The target is an AA1-like domain-containing protein from Mollisiaceae.

Target sequence: MRFSTISAIALPILSSFALADDTVTVSDLTVRNINSTIYSVSFSVANTTCSASQPTAVVVCGDSPYRFYIEENSLDSYNLTIYEQTGVAVGLYKEQEVSTICRAGPTGATDYVCQSFSNSTFTLTFDGQ

Starting binder, a 72-residue minibinder: MEEMLEYLRKAKKELEEYKSKGKKLKKGSYPFEDFVKLQFSEKEIEDALKNGSEEIKELYEESKNISEELNQ

Structure prediction before any mutation:
């Protein structure tokens, strides 16, 4: 009998093996928009938390290889660019338009908390588009 | 300016290593200019390319050219 129960194939998943594909999961995008200005932003990419106050440039996500840039299209639509830097001059990116639903924020009339739509999770493929 | 020079030396070294090993950049790679913009402000970049040392200018151009070559 030839058996394929080589279960020891469950090799430890090493951090040096990033996900083999150039695809990550993004979740929980939340933007606080005050006076038509991004006051704060947070989201998760591949289990890494990315956040910033008043982001006007590219933000590094902690000690991870991820960076992001965010720009408002309208109150309920944001262009989120995510970078995965794997070397000094080697890395991938994707720009993704994300639709949000906004509700009143805590400080009054021009304060909004905008969150990505249903299930709050989407897949992003680093294809340079 | 010292940070830019150190960055550019490392960048060129990495890109030359790729080239020497016959490696290519993956689809979805961002161009060299964007790597520099991730590290430095537009003003810092403009100043370095206008007023920087010849080494800075050469490293920038060489790195850009190698990156474009590997991205094909």
């Amino acid at each position: 009998m030839r058996f394929s129960t080589i279960s020891a194939i469950a090799l430890p998943i090493l951090s040096s093996f990033a996900l083999a594909d150039d695809t990550v999961t993004v979740s929980d995008l939340t933007v606080r928009n005050i006076n038509s200005t991004i006051y704060s932003v947070s989201f998760s990419v591949a289990n890494t938390t990315c956040s910033a106050s008043q982001p006007t440039a590219v933000v590094v996500c902690g000690d991870s290889p991820y960076r992001f840039y965010i720009e408002e299209n309208s109150l309920d639509s944001y262009n989120l660019t995510i970078y995965e830097q794997t070397g000094v001059a080697v890395g991938l990116y994707k720009e993704q338009e994300v639709s949000t639903i906004c509700r009143a924020g805590p400080t009054g009339a021009t304060d909004y908390v905008c969150q990505s739509f249903s299930n709050s999770t989407f897949t992003l493929t680093f294809d340079g588009q | 300016m010292e940070e830019m020079l150190e960055y550019l030396r490392k960048a060129k070294k990495e890109l030359e290593e790729y080239k020497s090993k016959g490696k290519k950049l993956k689809k979805g790679s961002y161009p060299f200019e964007d790597f520099v913009k991730l590290q430095f402000s537009e003003k810092e970049i403009e100043d370095a390319l206008k007023n920087g040392s010849e080494e800075i200018k050469e490293l920038y151009e060489e790195s850009k050219n190698i990156s474009e070559e590997l991205n094909q």

All structures and binding changes here came from computation, and none was measured.

We began with A11L in the binder's first helix. Compared with the starting design, our reference, this variant was a weaker predicted binder. The alanine had only grazed the target's V88 and A89, and with leucine the complex could not be placed reliably. There may have been too little room for a larger side chain.

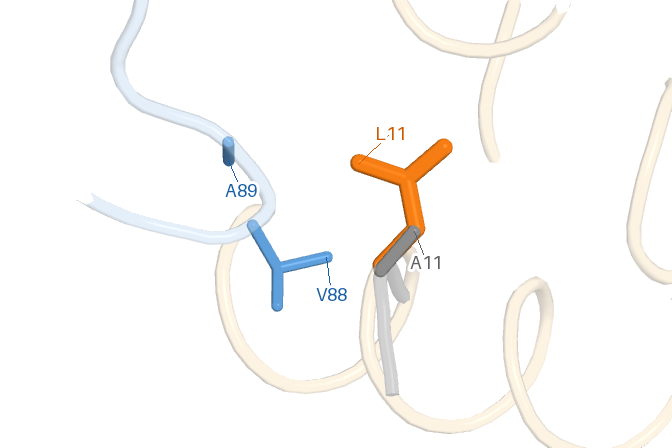
A11L beside target V88 and A89, with the old side chain gray, the new one orange and target residues blue. Each close-up shows one of several predicted models, with close polar atoms joined by dashes; the text goes by what most predictions agree on, which may be fewer bonds.

Following E14Q+Y18H+Y30Q, predicted binding was reduced. In the first helix, E14 had rested against the target's G87–V90 loop and hydrogen-bonded to its backbone, while Y18 touched target V90. The binder's loop residue Y30 had covered target Y83 and G91–Y93. The variant had no dependable binding position, and we could not assign the loss to any one edit.

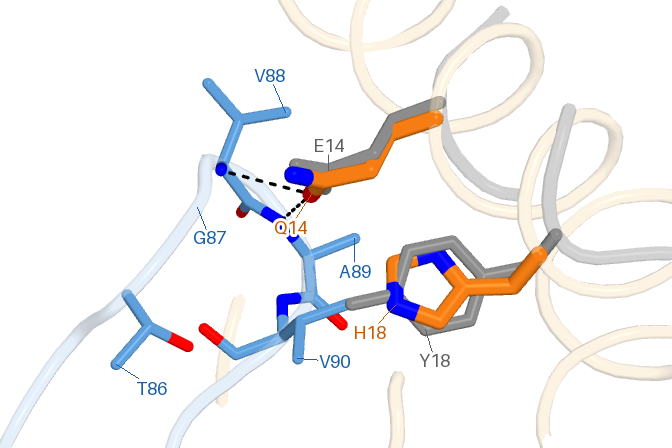
E14Q and Y18H beside target residues T86 to V90.

With E14A alone, the modeled association was weaker than in the reference. Again the placement was uncertain. Alanine cannot reproduce the glutamate's hydrogen bonds to the backbone of target V88 and A89, which suggests that these helped hold the target's loop against the helix.

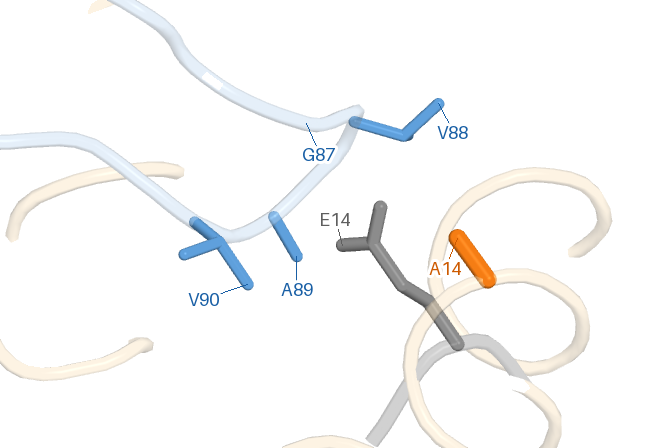
E14A beside target residues G87 to V90.

F32V, in the second helix, had a roughly neutral influence on predicted binding. Valine gave up the ring's contact with target A89, and binder F35 lost touch with target V90 and G91, while binder L38 reached target R67. The aromatic ring seemed dispensable, but we kept the reference.

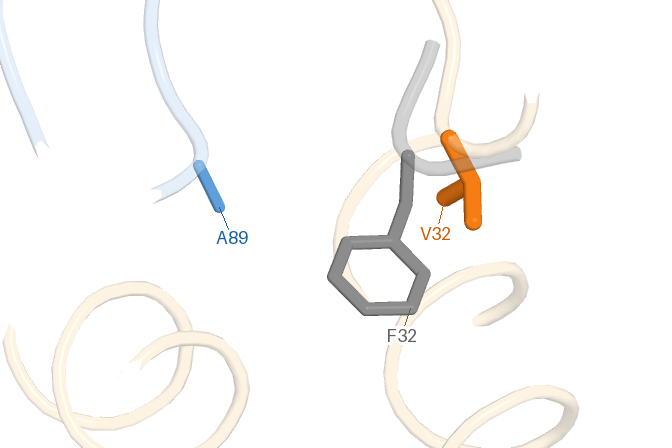
F32V near target A89.

With Y30S installed, the design was predicted to be a superior binder. Serine left target Y83 and L92, yet kept the backbone hydrogen bond to G91 and a contact with Y93. Nearby, binder K27 gained a salt bridge to target D21 and touched D127, and binder P31 met target Y93. Perhaps the smaller residue let the loop settle differently. This became the reference.

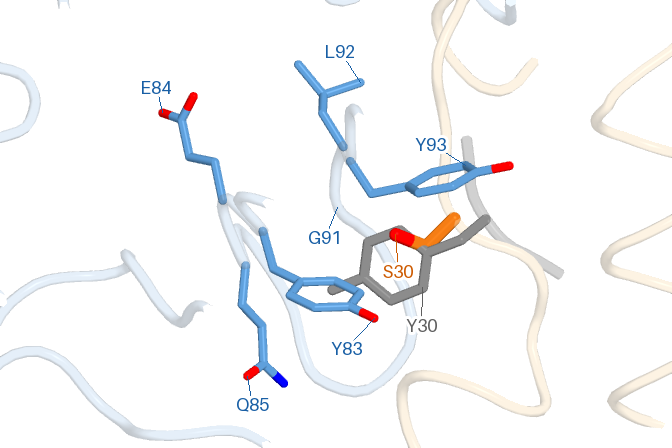
Y30S with target Y83, E84, Q85, G91, L92 and Y93.

When S30Y+P31S+L38N was modeled, the complex was destabilized. The binder shifted, and the restored tyrosine lay against target V58 and Y83 without the backbone bond to G91. S31 lost the proline's contact with target Y93, and N38 only skimmed the surface where leucine had met target V58 and R67. The binder loop's salt bridges to target D21 and D22 also disappeared. Any of the edits could have contributed.

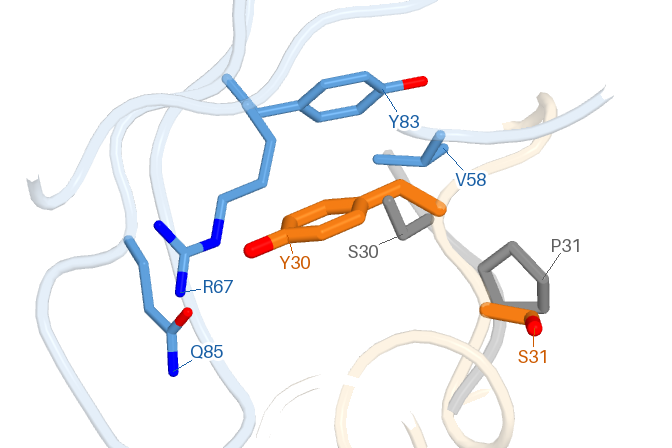
S30Y and P31S with target V58, R67, Y83 and Q85, the old binder laid onto the new pose.

E14W+S29M+D34I made a far weaker predicted binder. No trustworthy arrangement emerged. Binder S29 had brushed target G91–Y93, and D34 had touched target Y83. Tryptophan removed the carboxylate at position 14, as alanine had, which plausibly mattered, although its effect was not isolated.

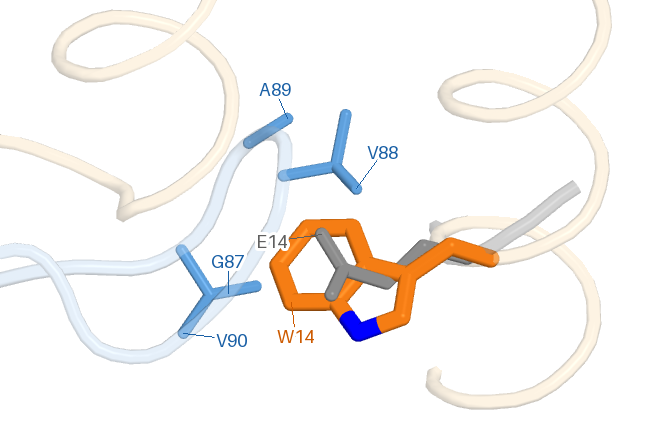
E14W with target G87 to V90, the variant laid onto the earlier design's pose.

Following G28E, computed binding was greatly reduced. This loop glycine had formed a backbone hydrogen bond with target Y93, and the variant could not be docked with confidence. Glycine permits backbone shapes that other residues resist, so any side chain might have disturbed the pairing.

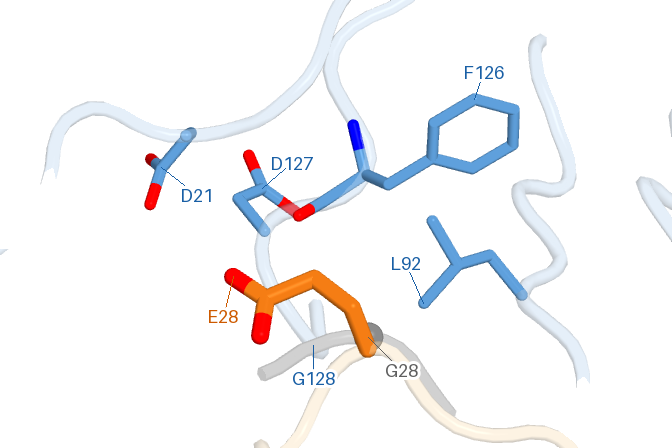
G28E with target D21, L92 and F126 to G128, the variant laid onto the earlier design's pose.

In the D34Y variant, the predicted interaction was weaker than in the reference. Tyrosine kept this second-helix position against target Y83 and added V58. However, binder K27 lost its salt bridge to target D21, and binder L38 lost target R67. The ring's extra contact apparently did not repay those losses.

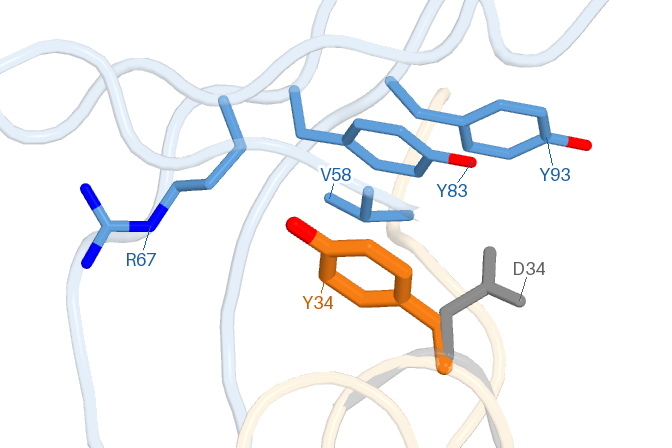
D34Y with target V58, R67, Y83 and Y93.

D34K+F35H+L38M, all in the second helix, favored binding in the model. K34 touched target Y93 instead of Y83. H35 preserved the phenylalanine's contacts with target A89–G91 and added hydrogen bonds to target Q85 and the A89 backbone. M38 lay across target V58, Y83 and Q85. A ring that can also hydrogen-bond seems suited to an exposed backbone, and flexible methionine to an uneven surface, but the gain belonged to the set. We carried all three forward as the reference.

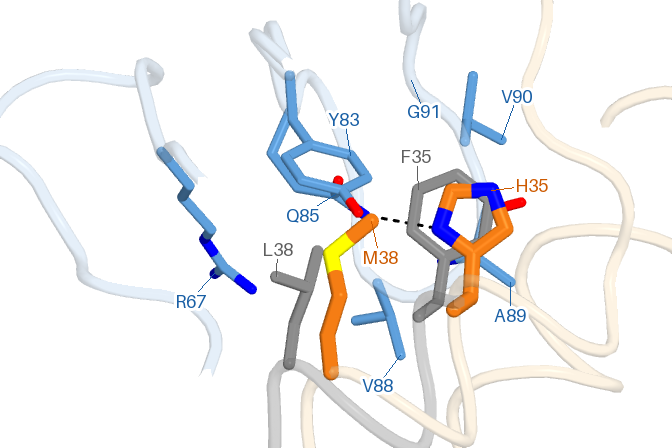
F35H and L38M with target R67, Y83, Q85 and V88 to G91.

With M38K installed, the design was expected to be a far inferior binder. Methionine's place against target V58, Y83 and Q85 gave way to an uncertain complex. Lysine has similar reach, but its charge probably suited neither that largely nonpolar patch nor the neighboring target R67.

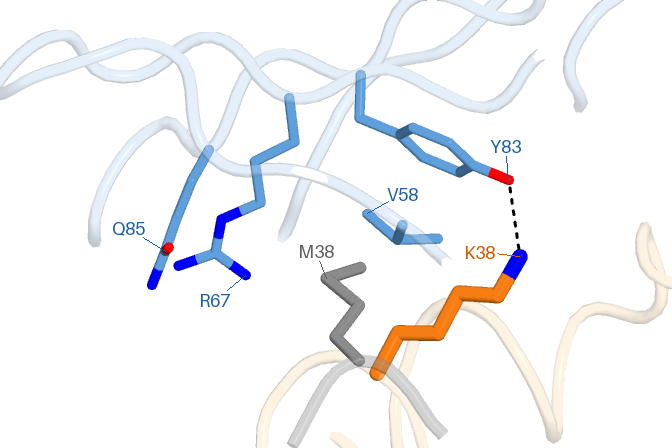
M38K with target V58, R67, Y83 and Q85.

When F32N was modeled, the complex was strongly destabilized. The phenylalanine had touched target A89, and the variant found no reliable position. Since valine had lost that contact harmlessly in the starting design, the problem may have been polarity, perhaps through an effect on the binder's own fold.

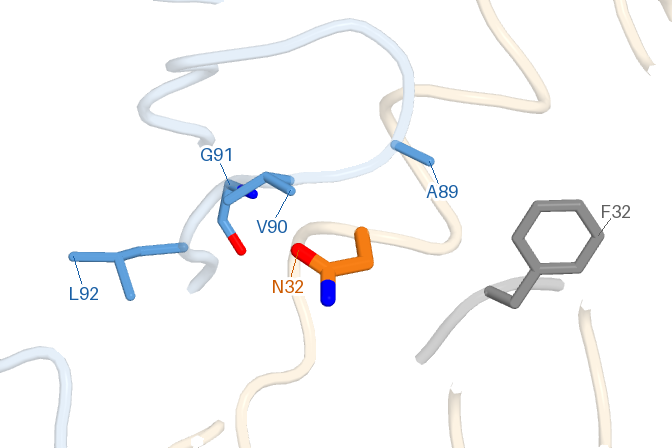
F32N with target A89 to L92, the variant laid onto the earlier design's pose.

As a variant of the reference, G28R was a much weaker predicted binder. As with glutamate, no convincing complex remained to show the backbone bond to target Y93. Opposite charges giving the same result pointed toward limited space or backbone geometry.

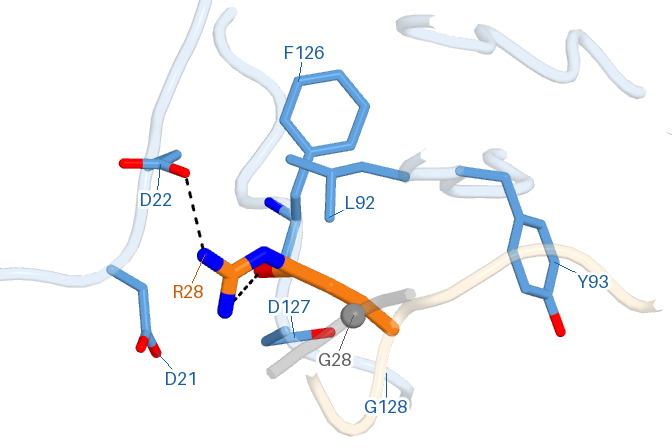
G28R with target D21, D22, L92, Y93 and F126 to G128.

Following S30Y, predicted binding was enhanced. The tyrosine kept the backbone bond to target G91 and spread over Y83 and G91–Y93. Binder K26 regained target L92, and K34 moved from target Y93 to Y83, while the contacts of binder K27 with D127 and P31 with Y93 were lost. This reversed an earlier favorable edit, so the preference at position 30 seemed to depend on the remodeled second helix. The variant became the reference.

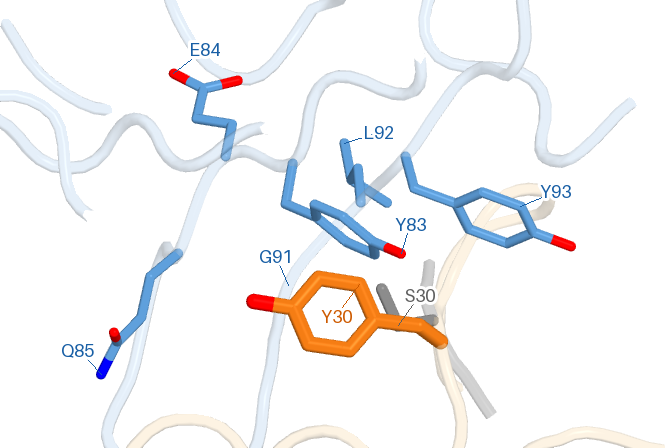
S30Y with target Y83, E84, Q85, G91, L92 and Y93.

In the E68K variant, the computed association was about as strong as in the reference. Neither residue at this fourth-helix position made lasting contact with the target, which probably explains why reversing the charge mattered so little. We did not retain it.

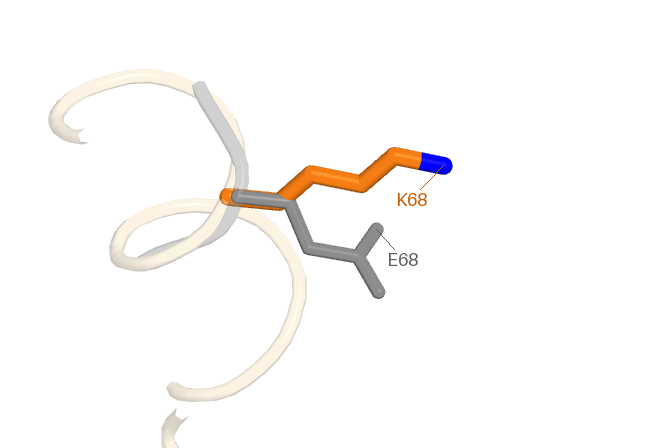
E68K, with no target residue close enough to be drawn.

K10S+S29P+Q39R strongly disfavored binding in the model. Shortening K10 in the first helix left only a glancing contact with target V88. P29 merely brushed target Y93, where serine had also brushed G91 and L92, and R39 lost the glutamine's faint contact with target Q85. These modest changes did not readily explain so large a loss, though proline may have strained the loop beside G28.

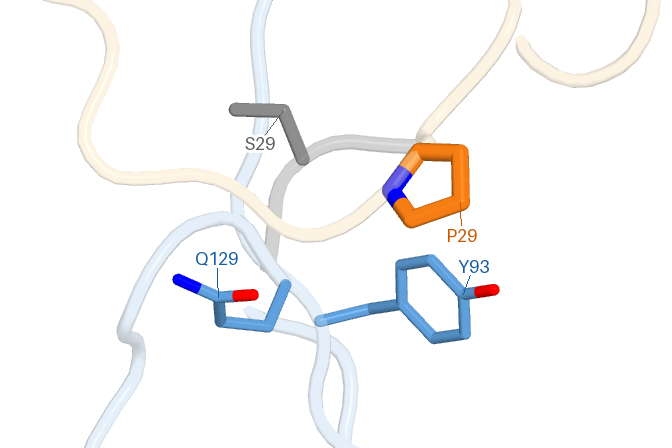
S29P with target Y93 and Q129, the old binder laid onto the new pose.

With L25I+F32L+M38E installed, the design was predicted to be a much poorer binder. I25 and L32 loosened the contacts with target V90 and A89. E38 formed a salt bridge with target R67 and touched V60, but left V58 and Y83. The binder shifted, losing both K26's salt bridge to target D22 and G28's backbone bond to target Y93. The new charge pair evidently could not offset the combined losses.

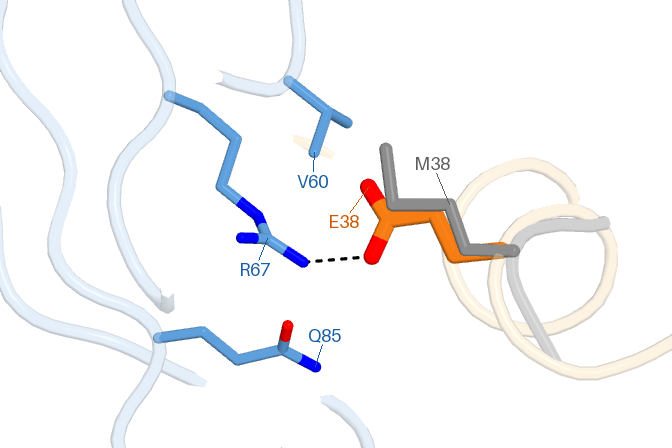
M38E with target V60, R67 and Q85, the old binder laid onto the new pose.

When G28Y was modeled, the complex was greatly destabilized. Yet the backbone bond to target Y93 survived, and the ring added contacts with target Y93 and K94. The contacts did not explain this outcome. Strain in a loop shaped for glycine would fit all three substitutions here.

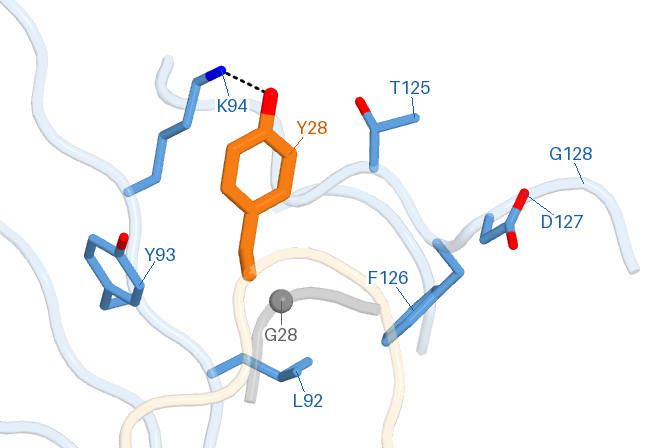
G28Y with target L92 to K94 and T125 to G128.

The best design overall therefore carried D34K+F35H+L38M, with position 30 back at its original tyrosine. It was predicted to bind far better than the start, through a confidently modeled interface.

Final sequence: MEEMLEYLRKAKKELEEYKSKGKKLKKGSYPFEKHVKMQFSEKEIEDALKNGSEEIKELYEESKNISEELNQ

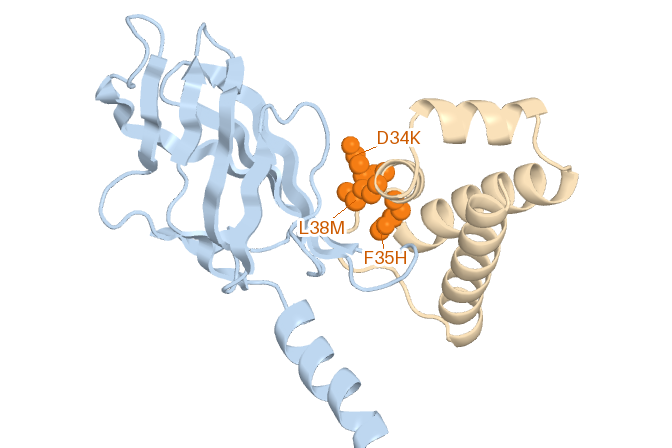
The whole final complex, with the target pale blue, the binder pale orange and side chains that differ from the start as orange spheres.

So what does this target want? The predictions favor a binder that surrounds the target's G87–V90 loop and pairs with the backbone of the following strand. Binder E14 supplied hydrogen bonds to that loop, as did Y7, while K10, L15, Y18, L25 and F32 enclosed it. In the binder's own loop, the predictions favor glycine at 28, bonded to target Y93, and the backbone of 30 bonded to target G91, with K26 nearby pairing with target D22.

In the second helix, they favor K34, H35 and M38 together: lysine against target Y83, a hydrogen-bonding ring at target A89, and an uncharged, flexible chain over target V58, R67 and Y83. With that set, tyrosine was preferred to serine at 30, and position 32 appeared to need a nonpolar residue.

The predictions argue against leucine at 11, removing the glutamate at 14, any side chain at 28, asparagine at 32 and lysine at 38. They also warn against judging an edit by its new contacts alone, since tyrosine at 28 or 34 touched more of the target and still weakened the modeled binding.